# An antibody Fv against a Magnetospirillum STAS domain

A leucine at the end of a helix, met by side chains from both antibody chains, marks this site on a STAS domain-containing protein from Magnetospirillum. Every structure and outcome here comes from prediction rather than measurement, so real binding may differ.

Target: MDGGIVICLTGRVDYAAVGSFTSIIETAQELSPKRLLVDMTQVSGIDSVGFGLMIMLREALPTAQIVLSGAEGVAKRLLGLFDASSLFEIRE

Starting Fv: VH: EVQLLESGGRLVQPGGSLTLSCAASGFTFSSYDMSWLRQAPGKGLEWVSGISASGGDTYYAASVKGRFTISRDNSKNTLYLQMNSLTADDTAVYYCAKAIKIEGGGTVFSYWGQGTLVTVSS VL: DIQMTQSPSTLSASVGDRVNITCRASQSISNNLAWYQQKPGKAPKFLMYKASNLATGVPSRFSGSGSGTEFTLTISSLQPDDFATYYCQHYYSTPTTFGQGTKVEIK

Computed backbone of the complex, before any changes:
């Protein structure tokens, strides 16, 4: 499988995650990846502001494949409610 | 902008101990793996040690395993390397590096500090 | 451990020359290869990964090619800023190792 960069998110993906998303975007733009894997195994929740940050990530890397991996429970359900699969590849 | 500043390098006797520090700024330190690498004078680059973003996993080159301990304090944005039982073979410039995971388990080093010199000589 | 061998060890070239630096792995590493540039007294600078994927801000005169065991860094038209030592790195398995370096000098 073609290797991309891996970034881990932890805790809640809400407005408090702005700094983390800014850092992820800057690092990804530094490496110009074709593929970004976002490891969500340690994400506990997502709100609409947090999903807005994920849209910012999508828009910052318009040609990259962005994979959301490992979301479980409430986070997985919220990704479904936000229709995240329309913007991202969702992986178990 | 990403900044990494190593400190603590000095002249030590063989068998001695030393702790290196690396102060990080300009990125969310706790989100990224970090590594120490070194370069002996006039020689090439060698990976020394790595630590996961949380600090929960540590890795060592065979030449330093059992003698060196990598650690981090995410509340202080600081990476450390405790070096014990030093020998002349450990003389090098030591670099702190921001590590980027590649899918499949590999690591590249997107940003390096300017380094700190450790000299082991009697 | 995987050994990385670079050739040549030293290369003399003039501004405007096309420069090729070779890196050979002791076993297949697929395309798990990165290149770094280092100037005297300075930290290494990340150039590219995945054998050919340039980091942002790296001039387009740099390119990379290869897979398996043999890889090439090419500078299409050498500039004064490009006189440096270049290192390859494999990241196929633990431990990651570097080539011994190729110094590009002014002729």
């Amino acid at each position: 499988m073609d290797g991309g960069i891996v970034i881990c998110l932890t805790g809640r993906v809400d407005y408090a995650a702005v700094g983390s998303f800014t850092s992820i975007i800057e690092t990804a733009q530094e490496l110009s990846p074709k593929r970004l894997l976002v490891d969500m195994t340690q994400v506990s929740g997502i709100d609409s502001v947090g999903f807005g940050l994920m849209i910012m990530l999508r828009e910052a890397l318009p040609t990259a494949q962005i994979v959301l991996s490992g979301a479980e429970g409430v986070a997985k359900r919220l990704l479904g409610l936000f229709d995240a699969s329309s913007l991202f590849e969702i992986r178990e | 902008e990403v900044q990494l500043l190593e400190s603590g390098g000095r002249l030590v006797q063989p068998g001695g101990s030393l702790t290196l520090s690396c102060a990080a700024s300009g990125f969310t330190f706790s989100s990224y793996d970090m590594s120490w690498l070194r370069q002996a004078p006039g020689k090439g680059l060698e990976w020394v040690s790595g630590i996961s973003a949380s600090g929960g996993d540590t890795y060592y080159a065979a030449s330093v395993k059992g003698r060196f301990t990598i650690s981090r304090d995410n509340s202080k944005n600081t990476l450390y390397l405790q070096m014990n039982s030093l020998t002349a073979d450990d003389t090098a410039v030591y670099y702190c590096a921001k590590a980027i995971k590649i899918e499949g388990g590999g690591t590249v080093f997107s940003y390096w500090g300017q380094g700190t010199l450790v000299t082991v000589s009697s | 451990d995987i050994q990385m061998t670079q050739s040549p060890s030293t290369l003399s070239a003039s501004v405007g020359d096309r420069v090729n630096i070779t890196c050979r792995a002791s076993q297949s590493i697929s395309n798990n290869l990165a290149w770094y540039q280092q100037k005297p007294g300075k930290a290494p600078k990340f150039l590219m990964y995945k054998a050919s994927n340039l980091a942002t801000g790296v001039p387009s005169r740099f390119s990379g090619s290869g897979s398996g065991t043999e890889f090439t860094l090419t500078i299409s038209s050498l500039q004064p800023d490009d006189f440096a030592t270049y290192y390859c790195q494999h990241y196929y398995s633990t431990p990651t190792t570097f080539g011994q370096g190729t110094k590009v000098e002014i002729k």

Numbering is sequential along each chain. Binder residues carry HC or LC, for heavy or light chain, and all others belong to the target. Each candidate is built on and compared with the template, the best design so far.

At the start, HC Ile100, LC Phe46 and LC Tyr49 surround Leu31. CDR-H1 lies against the helix at Ser23 and Thr27, while CDR-H3 pairs with the target backbone at Gly4 and Val6.

## 1. HC Lys98→Gln

With HC Lys98→Gln in CDR-H3, computed binding goes up. The lysine touches and hydrogen-bonds to Thr27, whereas glutamine makes no lasting target contact. Elsewhere, LC Asn53 gains a hydrogen bond to the Leu31 backbone. Perhaps holding a charge against this neutral patch costs more than the lysine's bond repays. Glutamine enters the template.

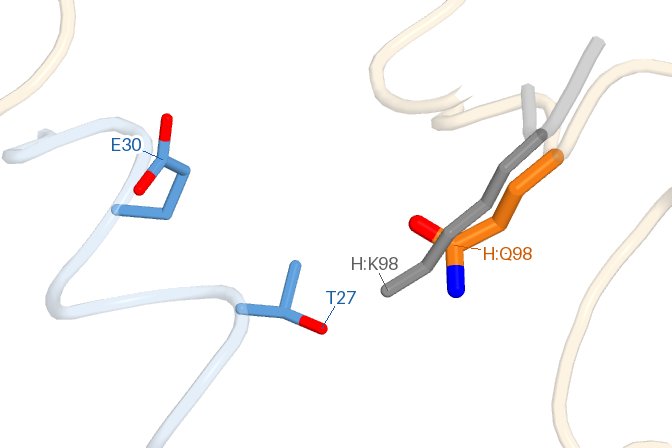
HC Lys98→Gln is shown near Thr27 and Glu30, with the old side chain gray, the new one orange and target residues blue. Dashes in these pictures mark polar contacts in a single prediction; the text goes by what most predictions agree on, which may be fewer bonds.

## 2. HC Tyr32→Trp, HC Ile102→Glu, LC Tyr49→Ile

Combining HC Tyr32→Trp, HC Ile102→Glu and LC Tyr49→Ile is computed to be strongly unfavorable. No reliable complex emerges, so the new contacts are unknown. In the template, HC Tyr32 hydrogen-bonds to Ser23 and Thr27, HC Ile102 grazes the target, and LC Tyr49 covers Leu31. Tryptophan may crowd the helix, or isoleucine may leave Leu31 exposed, but we cannot separate the causes. The template stays.

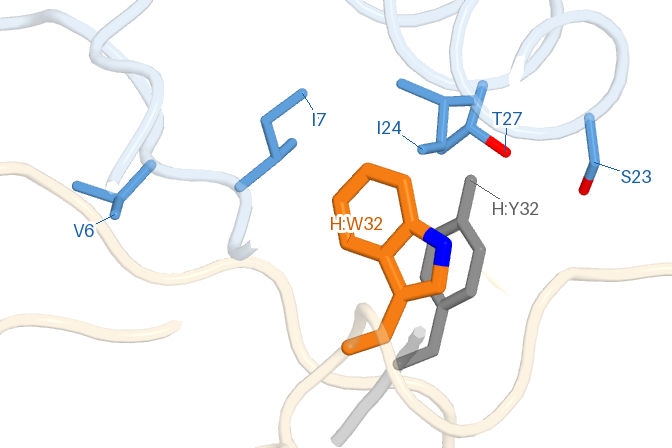
HC Tyr32→Trp appears with Ser23, Ile24 and Thr27.

## 3. HC Thr28→His

Predicted affinity increases with HC Thr28→His in CDR-H1. Threonine's side-chain hydrogen bonds to Gly19 and Ser23 disappear, while the backbone bond to Ser23 survives. Histidine rests against both Gly19 and Ser20. A flat ring plausibly suits a helix surface where such small residues leave room. We carry it forward.

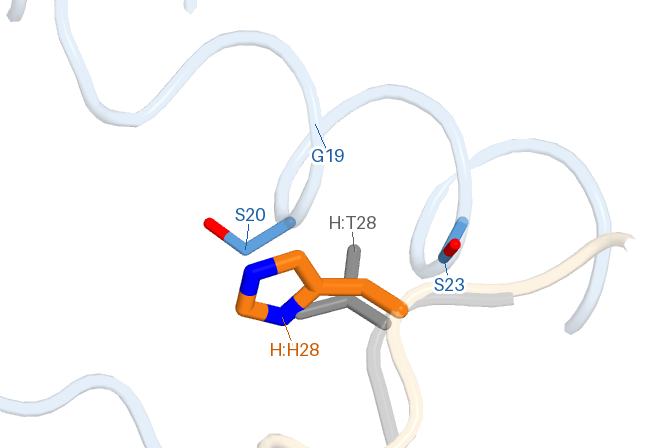
HC Thr28→His is drawn beside Gly19, Ser20 and Ser23.

## 4. HC His28→Tyr, HC Tyr32→Arg, HC Lys101→Trp

Under HC His28→Tyr, HC Tyr32→Arg and HC Lys101→Trp, computed binding goes down sharply, and the Fv cannot be placed with confidence. The first two positions normally hold the helix, and the third pairs with Val6. Added bulk could disturb either region, though no single substitution can be blamed. None is kept.

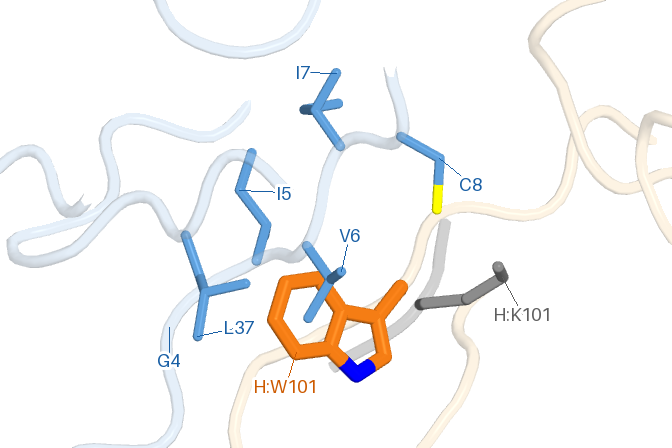
HC Lys101→Trp, overlaid on the template's pose, is shown with Val6, Cys8 and their neighbors.

## 5. LC Lys50→Tyr

LC Lys50→Tyr, in CDR-L2, is computed to be favorable. Lysine touches only Gly3, while tyrosine covers Gly3 and Gly4 and hydrogen-bonds to the Gly4 backbone. Glycines leave their backbone accessible to a ring, which may outweigh the accompanying losses: HC Ile102's contacts with Gly3 and Ile5, and LC Asn53's bond to Leu31. The template takes the tyrosine.

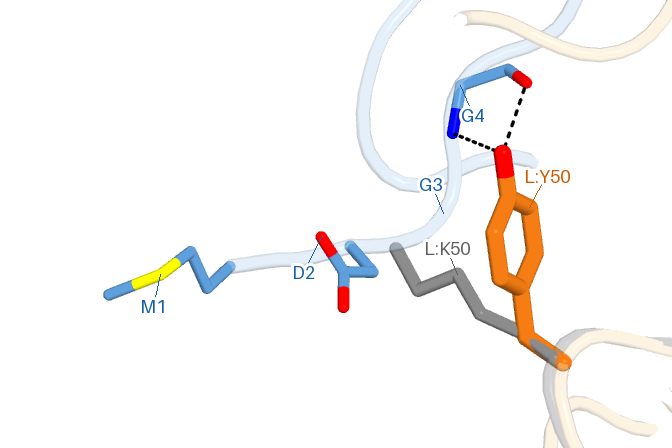
LC Lys50→Tyr faces the target's first residues, Met1 through Gly4.

## 6. HC His28→Asp, HC Ile100→Phe, LC Tyr50→His

For HC His28→Asp, HC Ile100→Phe and LC Tyr50→His together, predicted affinity decreases steeply. Aspartate hydrogen-bonds to Ser20 but leaves Gly19. Phenylalanine adds Ile7 to the contacts with Ile5, Thr27 and Leu31, and histidine shifts from Gly4 toward Asp2. HC Tyr32 also loses Ser23, and LC Tyr49 its bond to the Leu31 backbone. The larger central residue might push its neighbors away, but this candidate cannot isolate that effect. We keep the template.

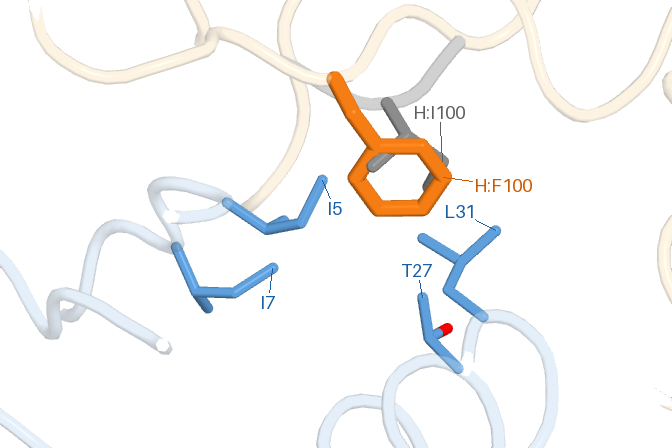
HC Ile100→Phe sits among Ile5, Ile7, Thr27 and Leu31.

## 7. HC Lys101→Phe, HC Tyr111→Thr, LC Asn53→Arg

Next come HC Lys101→Phe, HC Tyr111→Thr and LC Asn53→Arg, and computed binding goes far down. In the template, these positions respectively pair with Val6, brush Glu30 and hydrogen-bond to the Ser32 backbone. The candidate has no dependable binding geometry, so contacts cannot tell us what gives way. It is set aside.

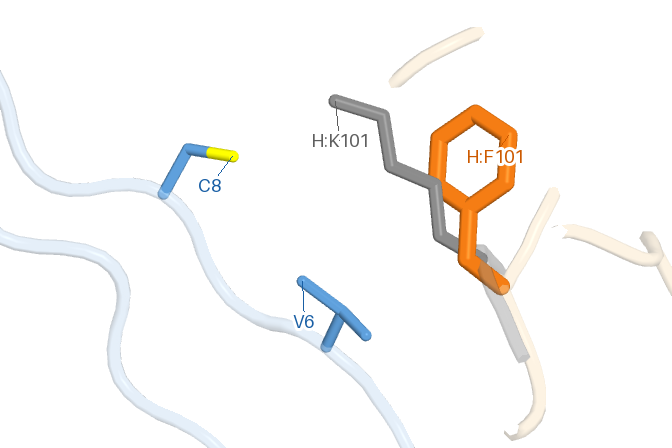
HC Lys101→Phe is superimposed on the template's pose beside Val6 and Cys8.

## 8. HC His28→Asp, HC Glu103→Gly, LC Asn53→Ser

The trio HC His28→Asp, HC Glu103→Gly and LC Asn53→Ser is computed to be highly unfavorable, again with an uncertain placement. Glycine cannot form the glutamate's salt bridge to Arg35, and its flexibility could loosen the backbone pairing with Gly4. The ring over Gly19 is also gone and the partner of Ser32 is shortened, so the cause stays open. Nothing carries forward.

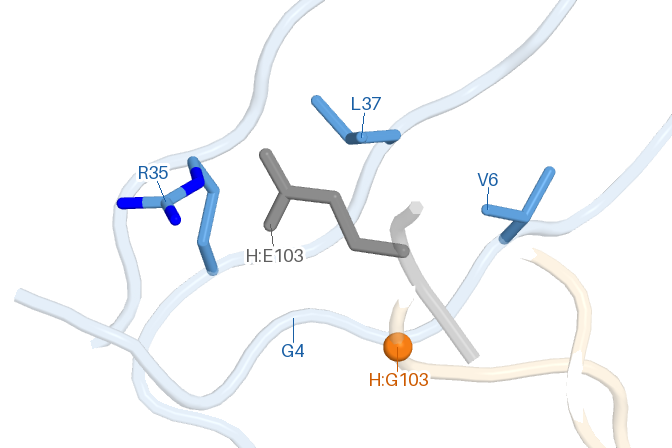
HC Glu103→Gly, laid onto the template's pose, appears with Gly4, Val6, Arg35 and Leu37.

## 9. HC His28→Gly

With HC His28→Gly alone, predicted affinity decreases. The backbone bond to Ser23 persists, but the contacts with Gly19 and Ser20 vanish. This supports the idea that the ring itself contributes by covering the helix. Histidine stays.

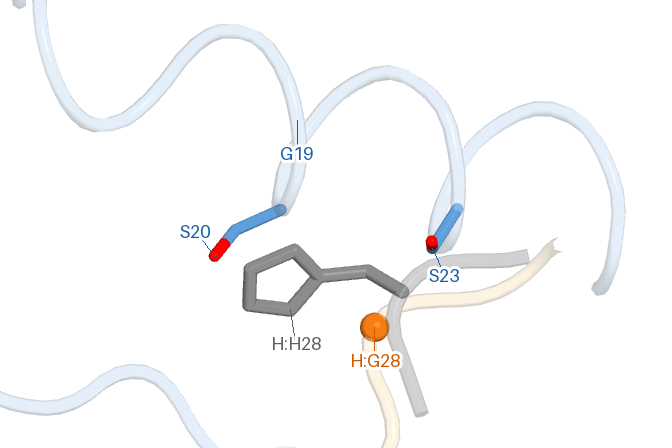
HC His28→Gly is shown opposite Gly19, Ser20 and Ser23.

## 10. HC Lys101→Ala

HC Lys101→Ala leaves computed binding essentially level. Alanine gives up lysine's close contact with Val6 but keeps the backbone-to-backbone hydrogen bond. The main chain therefore seems to do the work here. The template retains lysine.

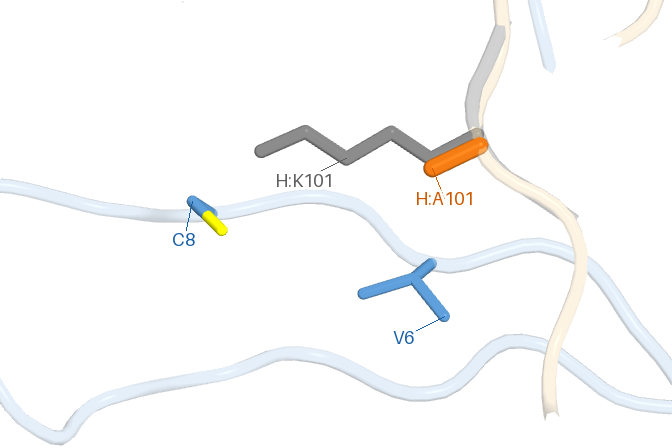
HC Lys101→Ala lies next to Val6 and Cys8.

## 11. HC Ile102→Asn

Predicted affinity hardly moves with HC Ile102→Asn. Both side chains only skim Gly4, Ile5 and Val6, which probably explains why a polar residue can stand in for a hydrophobic one. The template is unchanged.

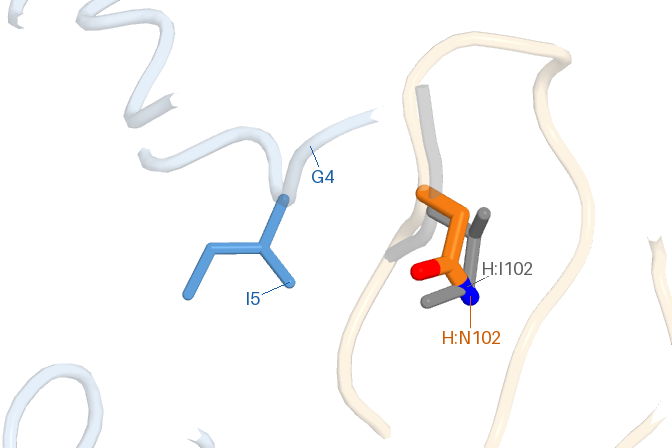
HC Ile102→Asn is drawn with Gly4 and Ile5.

## 12. HC Lys101→Phe

On its own, HC Lys101→Phe makes computed binding go down sharply. Phenylalanine touches Val6 and keeps the backbone bond just as lysine does, so the contacts do not explain the drop. Since alanine is tolerated, a rigid, bulky ring may be the difficulty. This substitution could also be enough to account for candidate 7. Lysine remains.

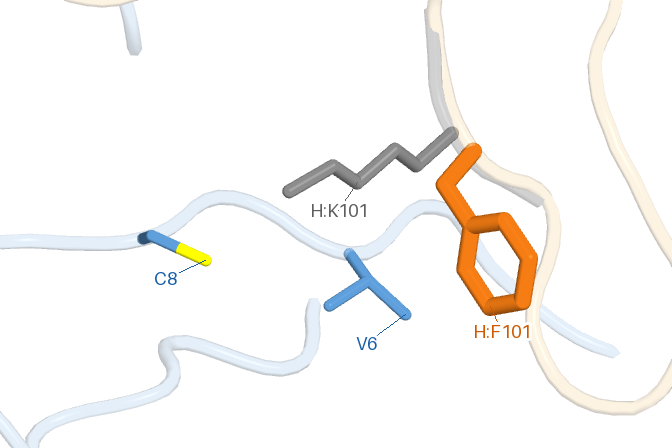
HC Lys101→Phe is seen alongside Val6 and Cys8.

## 13. HC Phe27→Leu

In CDR-H1, HC Phe27→Leu is computed to be unfavorable. Either residue makes only glancing contact with Ser23, and LC Tyr50 even gains a contact with Met1. The interface offers no clear explanation, though phenylalanine here commonly supports the loop's shape from within. We keep it.

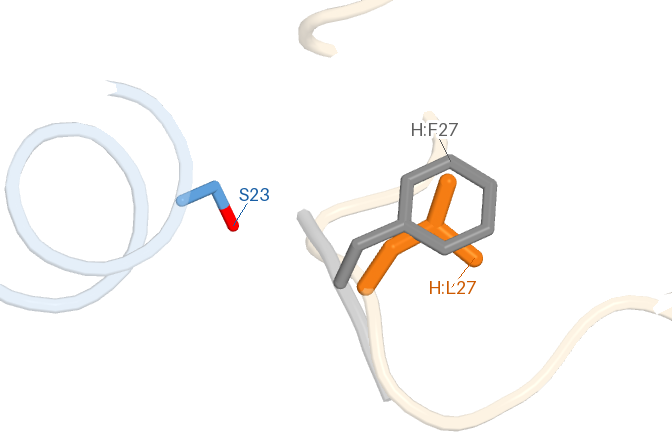
HC Phe27→Leu appears near Ser23.

## 14. HC Tyr32→Phe, HC Ile102→Thr, LC Tyr49→Phe

When HC Tyr32→Phe, HC Ile102→Thr and LC Tyr49→Phe arrive together, predicted affinity increases. HC Phe32 gives up the hydrogen bonds to Ser23 and Thr27 but still lies against both, and adds Ile24. LC Phe49, in the framework, loses the bond to the Leu31 backbone and adds Pro33 to its contacts with Ile5 and Leu31. HC Thr102 remains peripheral, and LC Thr56 loses one hydrogen bond to Glu30.

Rings without hydroxyls may settle better on these largely nonpolar patches, although the credit belongs to the set. All three join the template.

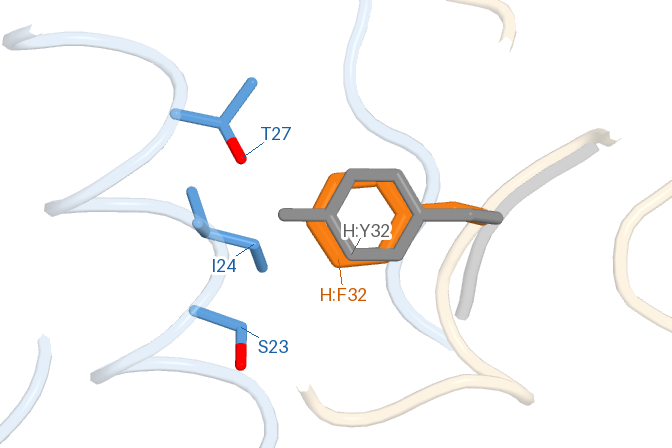
HC Tyr32→Phe is shown against Ser23, Ile24 and Thr27.

## 15. HC Val108→Tyr

With HC Val108→Tyr in CDR-H3, predicted affinity decreases greatly. Valine scarcely reaches Leu31, whereas tyrosine presses against Leu31 and Ile5. Other contacts appear, including a salt bridge from HC Glu103 to Arg91. However, HC Phe32 loses Ile24, HC Ile100 loses Thr27 and HC Tyr111 loses Glu30. The ring seems to wedge into an occupied space and lift the binder off the helix. Valine stays.

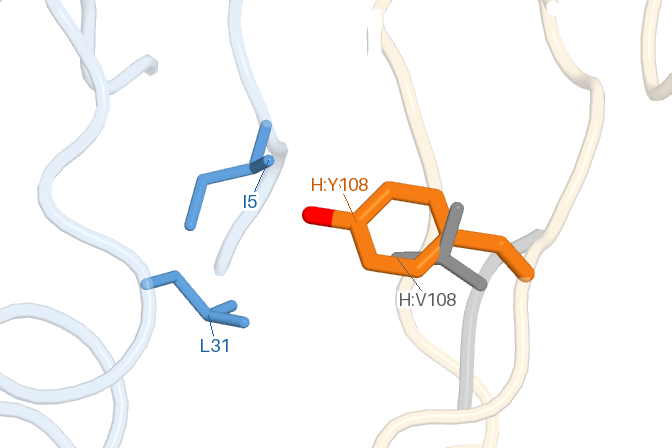
HC Val108→Tyr is drawn beside Ile5 and Leu31.

## What this target wants

The best design overall is candidate 14, with a confidently modelled interface and predicted binding far above the start. It carries HC Thr28→His, Tyr32→Phe, Lys98→Gln and Ile102→Thr, with LC Tyr49→Phe and Lys50→Tyr.

Final Fv: VH: EVQLLESGGRLVQPGGSLTLSCAASGFHFSSFDMSWLRQAPGKGLEWVSGISASGGDTYYAASVKGRFTISRDNSKNTLYLQMNSLTADDTAVYYCAQAIKTEGGGTVFSYWGQGTLVTVSS VL: DIQMTQSPSTLSASVGDRVNITCRASQSISNNLAWYQQKPGKAPKFLMFYASNLATGVPSRFSGSGSGTEFTLTISSLQPDDFATYYCQHYYSTPTTFGQGTKVEIK

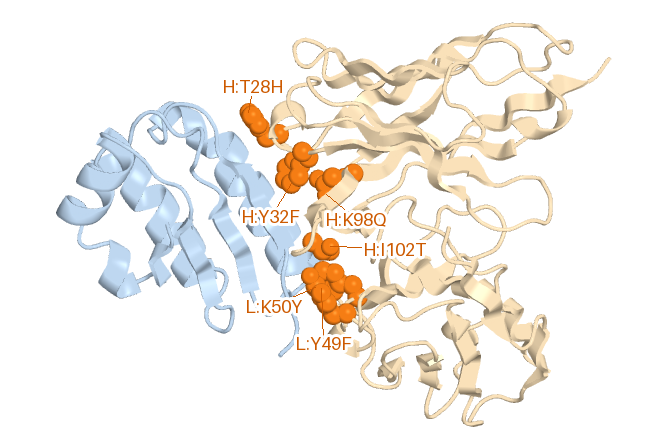
The final complex has the target in pale blue, the binder in pale orange and the substituted side chains as orange spheres.

The predictions favor a snug hydrophobic cover for Leu31 and Ile5, supplied by HC Ile100, LC Phe46 and LC Phe49. They favor rings over the target's small residues: HC His28 on Gly19 and Ser20, and LC Tyr50 on Gly3 and Gly4. Beside Thr27, they prefer neutral HC Gln98 and, as part of a combined change, HC Phe32.

The favored designs also preserve CDR-H3's backbone pairing with Gly4 and Val6, the salt bridge from HC Glu103 to Arg35, and LC Asn53 and LC Thr56 along the end of the helix, though none of these is tested alone. HC position 102 accepts modest polar side chains.

The predictions argue against phenylalanine at HC 101, tyrosine at HC 108, and trimming HC Phe27 or HC His28. Extra bulk is unlikely to help where it displaces the residues already holding the helix.